# Antibody Fv substitutions against PCu(A)C

The target was the copper chaperone PCu(A)C from Luteimonas.

Target sequence: MRRLLLCSALSLGILPAFAADRWEVQATLRHDGAVFANPSLVVRNGAPAVVEVSGEAGFRLELTVTDAPDGAVRVATQLQSVHGDAAPVLVTMPGDTAEVRIGALGMDLVVTPAMDRG

Starting Fv, numbered sequentially along each chain: VH: QVQLVQSGAEVKKPGASVKVSCRASGYTFLRYAISWVRQAPGQGLEWMGWISPKNGKTDYSQKLQGRVTMTTDTSTNTVYMELRTLQSDDTAVYYCARTIIITLNGTISLEIDVWGQGTTVTVSS VL: DVVMTQSPLSLPVTLGQPASISCRSSQSVYILAYGNALNWFQQGPGQSPRRLIYKASNRSSGVPDRFSGSGSGTDFTLKISRVEAEDVGVYYCMQGKQLPATFGGGTKVEIK

Here is the predicted structure of the unmutated complex.
Amino acid sequence: MRRLLLCSALSLGILPAFAADRWEVQATLRHDGAVFANPSLVVRNGAPAVVEVSGEAGFRLELTVTDAPDGAVRVATQLQSVHGDAAPVLVTMPGDTAEVRIGALGMDLVVTPAMDRG
Amino acid sequence: QVQLVQSGAEVKKPGASVKVSCRASGYTFLRYAISWVRQAPGQGLEWMGWISPKNGKTDYSQKLQGRVTMTTDTSTNTVYMELRTLQSDDTAVYYCARTIIITLNGTISLEIDVWGQGTTVTVSS
Amino acid sequence: DVVMTQSPLSLPVTLGQPASISCRSSQSVYILAYGNALNWFQQGPGQSPRRLIYKASNRSSGVPDRFSGSGSGTDFTLKISRVEAEDVGVYYCMQGKQLPATFGGGTKVEIK
């Protein structure tokens, strides 16, 4: 079972962190503002997941998601593509869109707890 | 324009071997794999395997394991498929086909986009 | 191996009328990081196959918009909205999610 994130804070406390065993990471990859790929990966907390697609629009994306303070997650990435390479690290709240631009490359990430697939 | 041009028709006797060539043009050869697919007379399509020119990696269908070898020559953008110990049921049109490889955590999947014109191989006694 | 089942095996159609071809896989062909690894090909008489659809629903470049693909998981459909004479031939679906890649048995489309 994936734990649901508790996103409400009481006036006296901070948001409790829910540990997720697995995360779904939806990525949008851009070059000069134009989307060239929309990979989605399921990653185990702390373990890398890798997708590679060959061809003229090809890319290799490696992601590792770990816990970060205050209920956030840390996403370490390695991207190799025909449009260039980048290795951003993003910190975001689950469900929020994290965005980064590295020269002409852009990356949007949304991280949510993953549900088991039958 | 993307093209895969194959070598000409072959007639072989049982027990012989055949080597079919497939020359690629109009795209970056190392960015795609090549699959081989065959079609017996009046029948459907059978995937035989693929080869990546980038690293020489191959994967063959279990049915043909031990009888098929695929190779590349990156200086001429050419892929070869050799099928050994031919029998009459190897009579078919043999196609090369440009292949997109998807690797997800080591698991390999594929799609096919462009086909060669086909090479007829006839095995008869 | 993933078994691909097409129906019908033979599809006589009248020019200008729609056609629909079904393809069912014995297992899901969905790749989480990519989409459905499902291609549709057309093979005209005496010709090599030509890709019509990739990722179940995307038309290949140069393919007329009367062709459309739909479906997900295990059930897929190719539709031709208005059949033209050049559409004759045998249509194949193919899955590439799990090796060996496997093809449906084909649907022969002919003008009646």
């Amino acid at each position: 079972m994936r734990r649901l994130l508790l996103c409400s804070a009481l006036s006296l406390g901070i948001l409790p962190a829910f540990a997720a065993d697995r995360w779904e990471v939806q990525a949008t990859l851009r070059h000069d503002g134009a989307v060239f790929a929309n990979p989605s990966l399921v990653v185990r907390n702390g373990a890398p997941a890798v997708v590679e697609v060959s061809g003229e629009a090809g890319f290799r994306l490696e992601l590792t998601v770990t816990d970060a303070p205050d209920g956030a997650v840390r996403v370490a990435t390695q991207l190799q593509s025909v449009h260039g390479d980048a290795a951003p690290v993003l910190v975001t709240m689950p469900g929020d869109t994290a965005e980064v631009r590295i020269g002409a490359l852009g990356m949007d990430l949304v991280v949510t707890p993953a549900m088991d697939r039958g | 324009q993307v093209q895969l041009v194959q070598s000409g028709a072959e007639v072989k006797k049982p027990g012989a071997s055949v080597k079919v060539s497939c020359r690629a043009s109009g795209y970056t050869f190392l960015r795609y794999a090549i699959s081989w697919v065959r079609q017996a007379p009046g029948q459907g399509l059978e995937w035989m395997g693929w080869i990546s020119p980038k690293n020489g990696k191959t994967d063959y269908s279990q049915k043909l394991q031990g009888r098929v070898t695929m190779t590349t020559d990156t200086s001429t953008n050419t892929v070869y498929m050799e099928l050994r110990t031919l029998q009459s049921d190897d009579t078919a049109v043999y196609y090369c086909a440009r292949t997109i490889i998807i690797t997800l955590n080591g698991t390999i999947s594929l799609e096919i986009d462009v086909w060669g014109q086909g090479t007829t191989v006839t095995v008869s006694s | 191996d993933v078994v691909m089942t097409q129906s019908p095996l033979s599809l006589p159609v009248t020019l200008g009328q729609p056609a629909s071809i079904s393809c069912r896989s014995s297992q899901s062909v969905y790749i989480l990081a990519y989409g459905n690894a499902l291609n549709w090909f057309q093979q005209g008489p005496g010709q090599s196959p030509r890709r019509l659809i990739y990722k179940a629903s995307n038309r290949s470049s140069g393919v007329p918009d009367r062709f459309s693909g739909s479906g997900s998981g295990t059930d897929f459909t190719l539709k031709i909205s208005r059949v033209e004479a050049e559409d004759v031939g045998v249509y194949y679906c193919m899955q590439g999610k799990q090796l060996p890649a496997t093809f449906g048995g084909g649907t022969k489309v002919e003008i009646k």

All structures and binding outcomes here were computed predictions, not experimental measurements.

## Mutant 1

Heavy Y32N, T103Y and L104M were made in the starting Fv, the initial template. Tyr32 had rested against target Gly55 and Glu56, Thr103 had paired backbones with target Glu52, and Leu104 had grazed target Val50 and Val51. The substitutions yielded a looser predicted binder.

Tyr103 and Met104 gained packing, and Asn32 hydrogen-bonded to target Glu56. However, the Tyr32 ring was gone and heavy Arg31 lost its salt bridge to Glu56, which probably outweighed those gains.

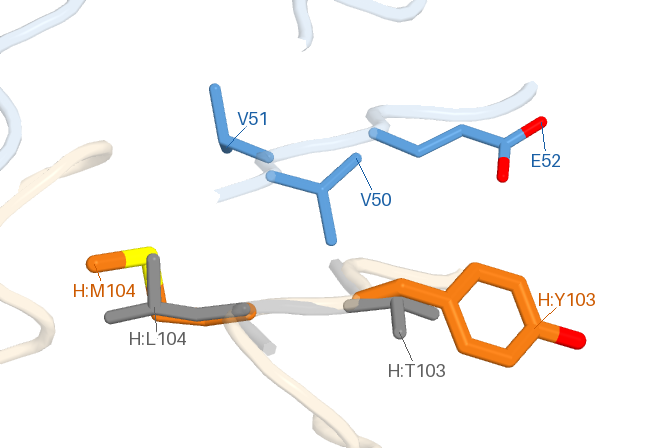
Heavy T103Y and L104M, with old side chains gray, new ones orange, and target Val50, Val51 and Glu52 blue. The close-ups each come from a single predicted structure, whose polar contacts are dashed; the text counts only contacts that most of the models share.

## Mutant 2

Heavy T99S and I102V shortened a threonine that brushed target Ser54 and an isoleucine that leaned on target Val53. Binding was expected to be on par with the template's, and the template stayed.

Both contacts persisted, suggesting that the deleted methyl groups contributed little.

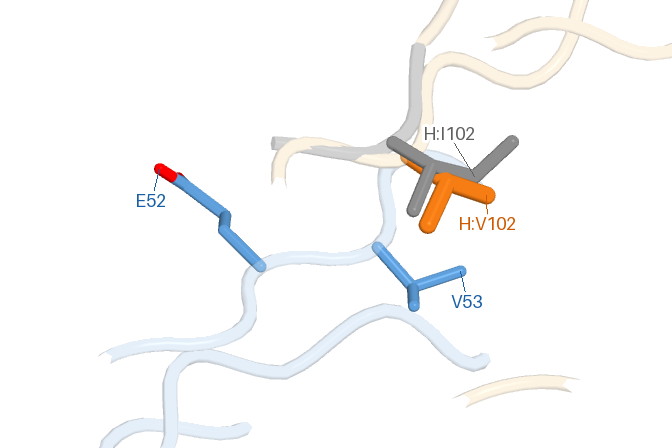
Heavy I102V beside target Glu52 and Val53.

## Mutant 3

Light L32K and Y34R replaced side chains lying against target Val42 and Val53, respectively. The prediction was an affinity gain, and this mutant became the template.

Lys32 met target Ser40, Arg34 only skimmed Val53, and heavy Leu104 settled against target Val51. Added positive charge may have suited the acidic target, although no new salt bridge appeared.

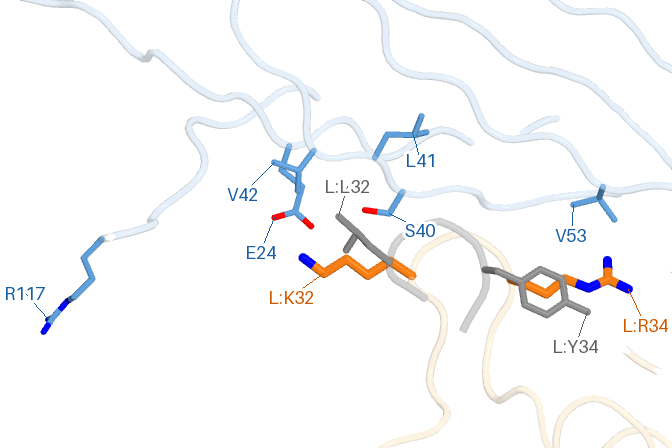
Light L32K and Y34R with target Glu24, Ser40, Val42 and Val53.

## Mutant 4

Heavy R31P, Y32F and N105Y accompanied light R34G. Heavy Arg31 and Tyr32 had held target Gly55 and Glu56, heavy Asn105 had met target Ala49 and Val50, and light Arg34 had skimmed target Val53. Together, the substitutions yielded a much looser modelled binder.

Pro31 could not form the Glu56 salt bridge, and Phe32 lacked the hydroxyl for bonding to that residue's backbone. Tyr105 reached target Leu41 and Val42 but gave up the side-chain bond to Val50, while Gly34 lost contact. Extra packing apparently could not repay the polar losses.

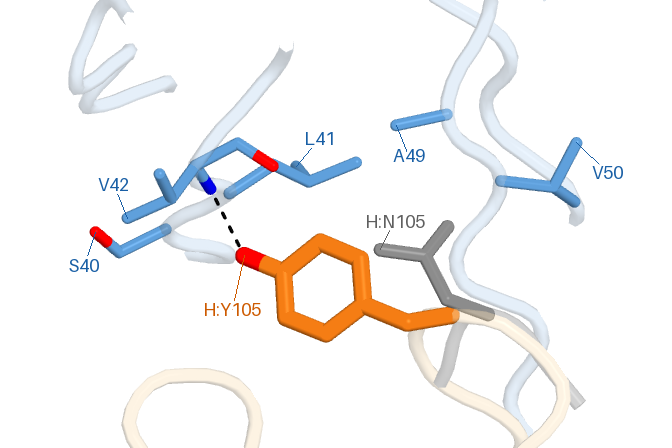
Heavy N105Y among target Leu41, Val42, Ala49 and Val50.

## Mutant 5

Heavy R31S and T103I and light R34V altered residues that met target Glu56, Glu52 and, faintly, Val53. Binding was expected to be weaker than the template's.

Ser31 and Ile103 kept their backbone hydrogen bonds, and Val34 remained peripheral. The missing Glu56 salt bridge was a likely cause, perhaps alongside the reduced positive charge.

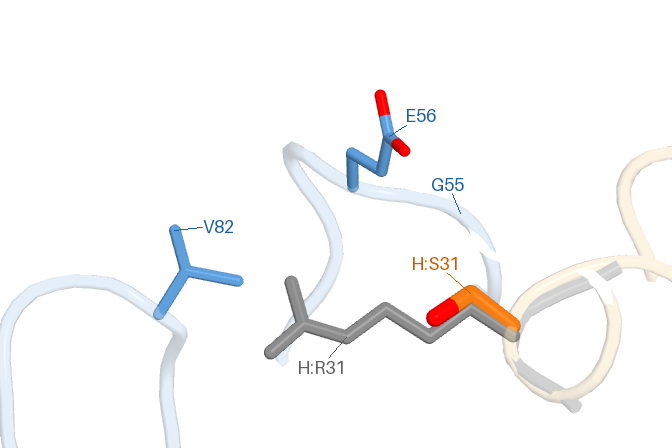
Heavy R31S near target Gly55, Glu56 and Val82.

## Mutant 6

Heavy L104Y and I108P were combined with light K32R. Leu104 had touched target Val51 and Lys32 target Ser40, while Ile108 had no stable contact. Predicted affinity rose, and all three substitutions entered the template.

Tyr104 spanned target Leu41 and Val51 and hydrogen-bonded to the backbone of target Val42. Light Arg32 lay against Val42 and formed a salt bridge with target Glu24, and heavy Arg31 reached target Val82. Any of these could have helped, as could loop stiffening by Pro108, which stayed off the target.

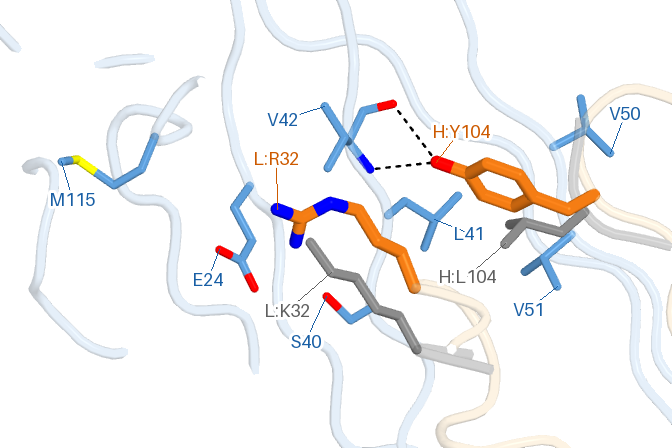
Light K32R and heavy L104Y with target Glu24, Leu41, Val42 and Val51.

## Mutant 7

Heavy I101S and Y104S replaced the backbone partner of target Ser54 and the ring spanning target Leu41 and Val51. The pair yielded a looser predicted binder.

Ser101 added a hydrogen bond to Ser54, but Ser104 scarcely reached the target. Losing the tyrosine's packing and its bond to target Val42 probably dominated.

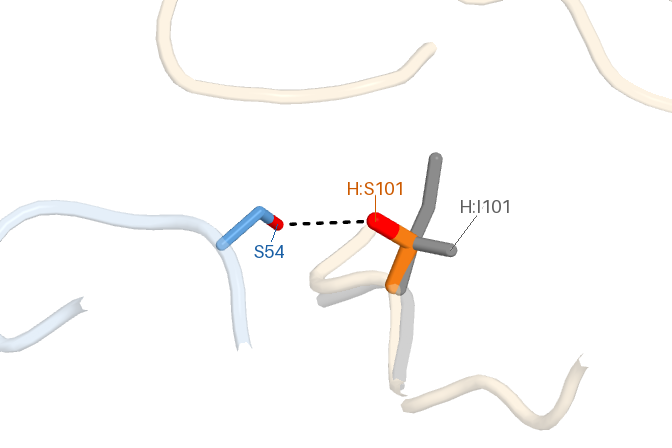
Heavy I101S beside target Ser54.

## Mutant 8

Heavy T103K came with light R32I and R34Y. Thr103 had paired with target Glu52, Arg32 had bridged to target Glu24, and Arg34 had grazed target Val53. Expected binding was weaker than the template's.

Lys103 kept the backbone pairing and Tyr34 rested against Val53. Ile32 lost the salt bridge and heavy Tyr104 slipped off target Val51, both plausible causes.

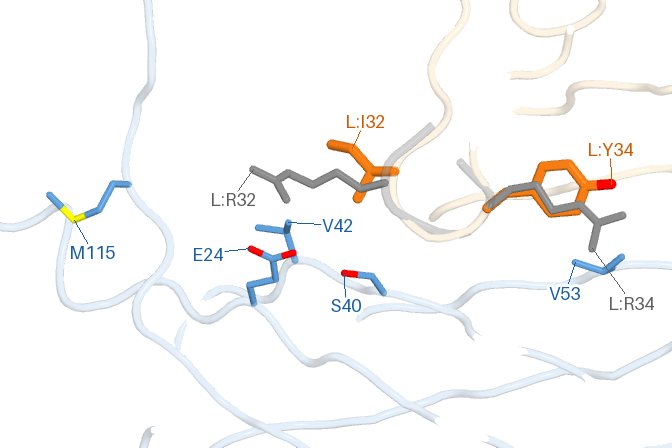
Light R32I and R34Y with target Glu24, Val42 and Val53.

## Mutant 9

Heavy Y27M, R31S and Y32L changed residues around target Glu56, while light R32N replaced the partner of target Glu24. The prediction was a large affinity loss.

Heavy Met27 and Leu32 made no lasting contact, and Ser31 hardly any. Light Asn32 bonded to the backbone of target Val42, but this apparently could not offset the lost salt bridges and the loosened CDR-H1 loop.

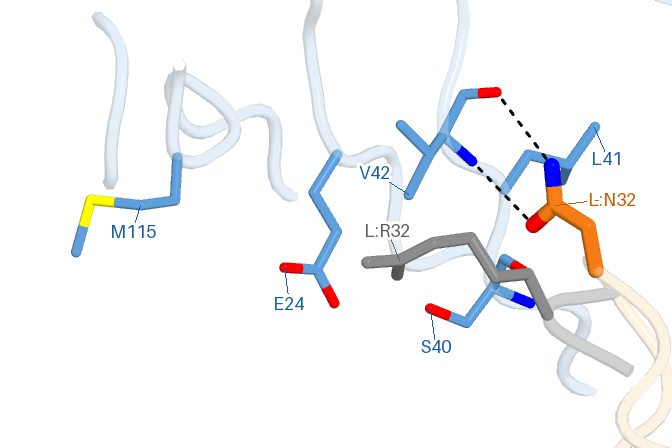
Light R32N near target Glu24, Leu41 and Val42.

## Mutant 10

Heavy I102Y and light A33T were paired. Ile102 had touched target Val53, while Ala33 had touched target Val51 and paired backbones with target Ser40. They yielded a predicted binder roughly equivalent to the template, which was retained.

Tyr102 covered both valines. Thr33 lost the backbone bond but lay against target Ser40 and Leu41, so gains and losses may have cancelled.

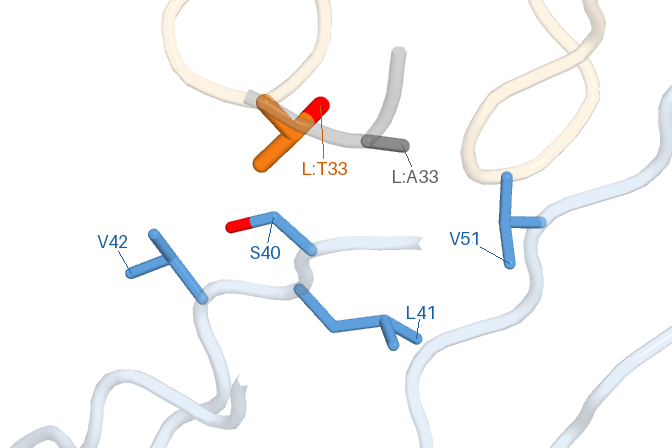
Light A33T among target Ser40, Leu41, Val42 and Val51.

## Mutant 11

Heavy K57E and Y104L joined light R32A and R34F. Lys57 had no stable contact, Tyr104 and Arg32 had both engaged target Val42, and Arg34 had brushed target Val53. Binding was expected to fall below the template's.

Glu57 stayed clear and Phe34 leaned on Val53. Leu104 and Ala32 made only glancing contacts, which pointed to the missing tyrosine and the broken salt bridge to target Glu24 as likely causes.

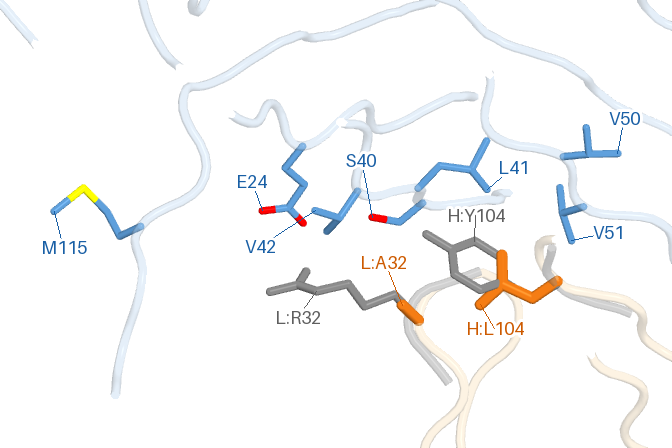
Heavy Y104L and light R32A with target Glu24, Leu41, Val42 and Val51.

## Mutant 12

Heavy R31N and N105A and light A33V changed the backbone partners of target Gly55, Val50 and Ser40, respectively. They yielded a far looser modelled binder.

Asn31 kept Gly55 but lost the salt bridge to target Glu56. Ala105 and Val33 both lost their backbone pairing, so the damage was probably spread across the interface.

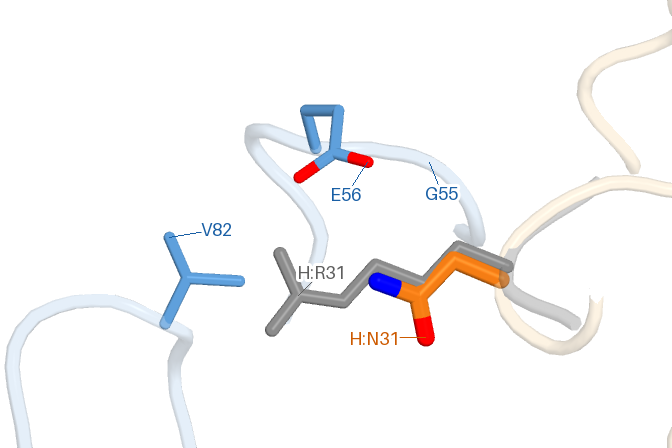
Heavy R31N near target Gly55, Glu56 and Val82.

## Mutant 13

Heavy T103K was combined with light I31L, A37L and K97L. Only Thr103 had made steady contact, through its backbone to target Glu52. Predicted affinity improved, and this mutant became the template.

Lys103 kept that bond without forming a salt bridge, and the leucines stayed off the target. The contacts did not explain the gain.

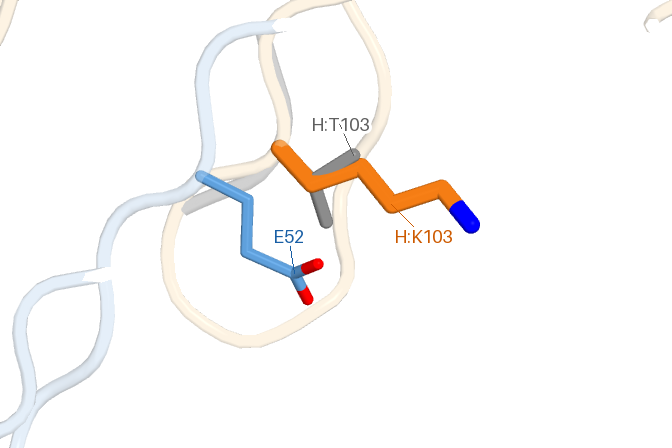
Heavy T103K beside target Glu52.

## Mutant 14

Heavy Y32E and I101Y and light A33N replaced residues hydrogen-bonded to target Glu56, Ser54 and Ser40, respectively. Binding was expected to be much weaker than the template's.

Tyr101 added a bond to target Glu52, and Asn33 traded its Ser40 backbone bond for one to target Gln26. Glu32 lost contact with Glu56, as did the side chain of heavy Thr28. Repulsion between the glutamates may have contributed.

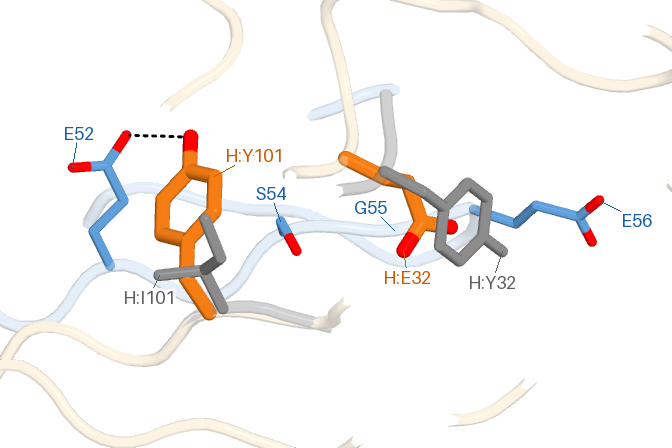
Heavy I101Y and Y32E with target Glu52, Ser54, Gly55 and Glu56.

## Mutant 15

Heavy Y104M and light R34I replaced the tyrosine engaging target Leu41, Val42 and Val51 and the arginine skimming target Val53. The prediction was a large drop in affinity.

Met104 preserved the packing but not the Val42 hydrogen bond, Ile34 made only faint contacts, and light Arg32 left target Ser40. The missing hydroxyl, the lost charge or both may have been responsible.

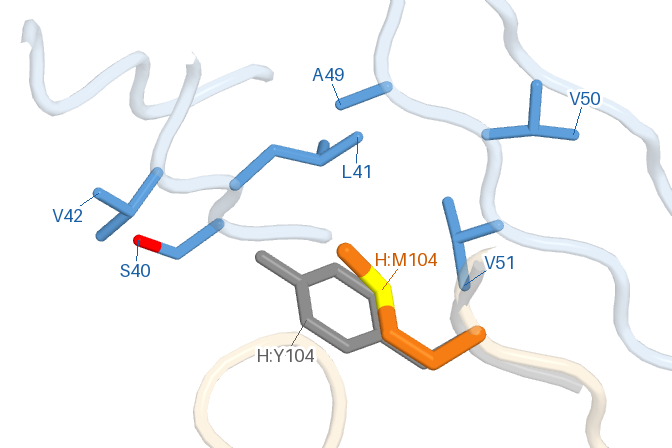
Heavy Y104M among target Leu41, Val42 and Val51.

## Final design and target preferences

Mutant 13 was the best design, with far stronger predicted binding than the start. It carried heavy T103K, L104Y and I108P, plus light I31L, L32R, Y34R, A37L and K97L.

Final sequence: VH: QVQLVQSGAEVKKPGASVKVSCRASGYTFLRYAISWVRQAPGQGLEWMGWISPKNGKTDYSQKLQGRVTMTTDTSTNTVYMELRTLQSDDTAVYYCARTIIIKYNGTPSLEIDVWGQGTTVTVSS VL: DVVMTQSPLSLPVTLGQPASISCRSSQSVYLRARGNLLNWFQQGPGQSPRRLIYKASNRSSGVPDRFSGSGSGTDFTLKISRVEAEDVGVYYCMQGLQLPATFGGGTKVEIK

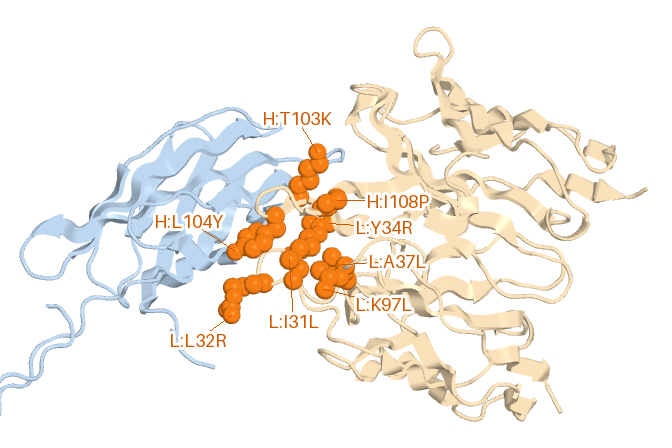
The final complex, with the target pale blue, the binder pale orange and side chains differing from the start as orange spheres.

The predictions favored a CDR-H3 that paired backbones with the target, joining heavy positions 101, 103 and 105 to target Ser54, Glu52 and Val50. Heavy Asn105 added a side-chain hydrogen bond, while heavy Tyr104 offered both a ring for the hydrophobic patch and a hydroxyl for the backbone of target Val42. Heavy position 102 appeared tolerant of aliphatic or aromatic side chains.

On either side, the predictions favored arginine facing an acid: heavy Arg31, supported by heavy Thr28 and Tyr32, at target Glu56, and light Arg32 at target Glu24. The small light Ala33 preserved backbone pairing with target Ser40.

Changes to avoid were removing those arginines or replacing heavy Tyr32, Tyr104 or Asn105. Every mutant that replaced light Arg34 also had weaker predicted binding, despite its slight contact. Because substitutions always came in groups, these single-position preferences remained inferences.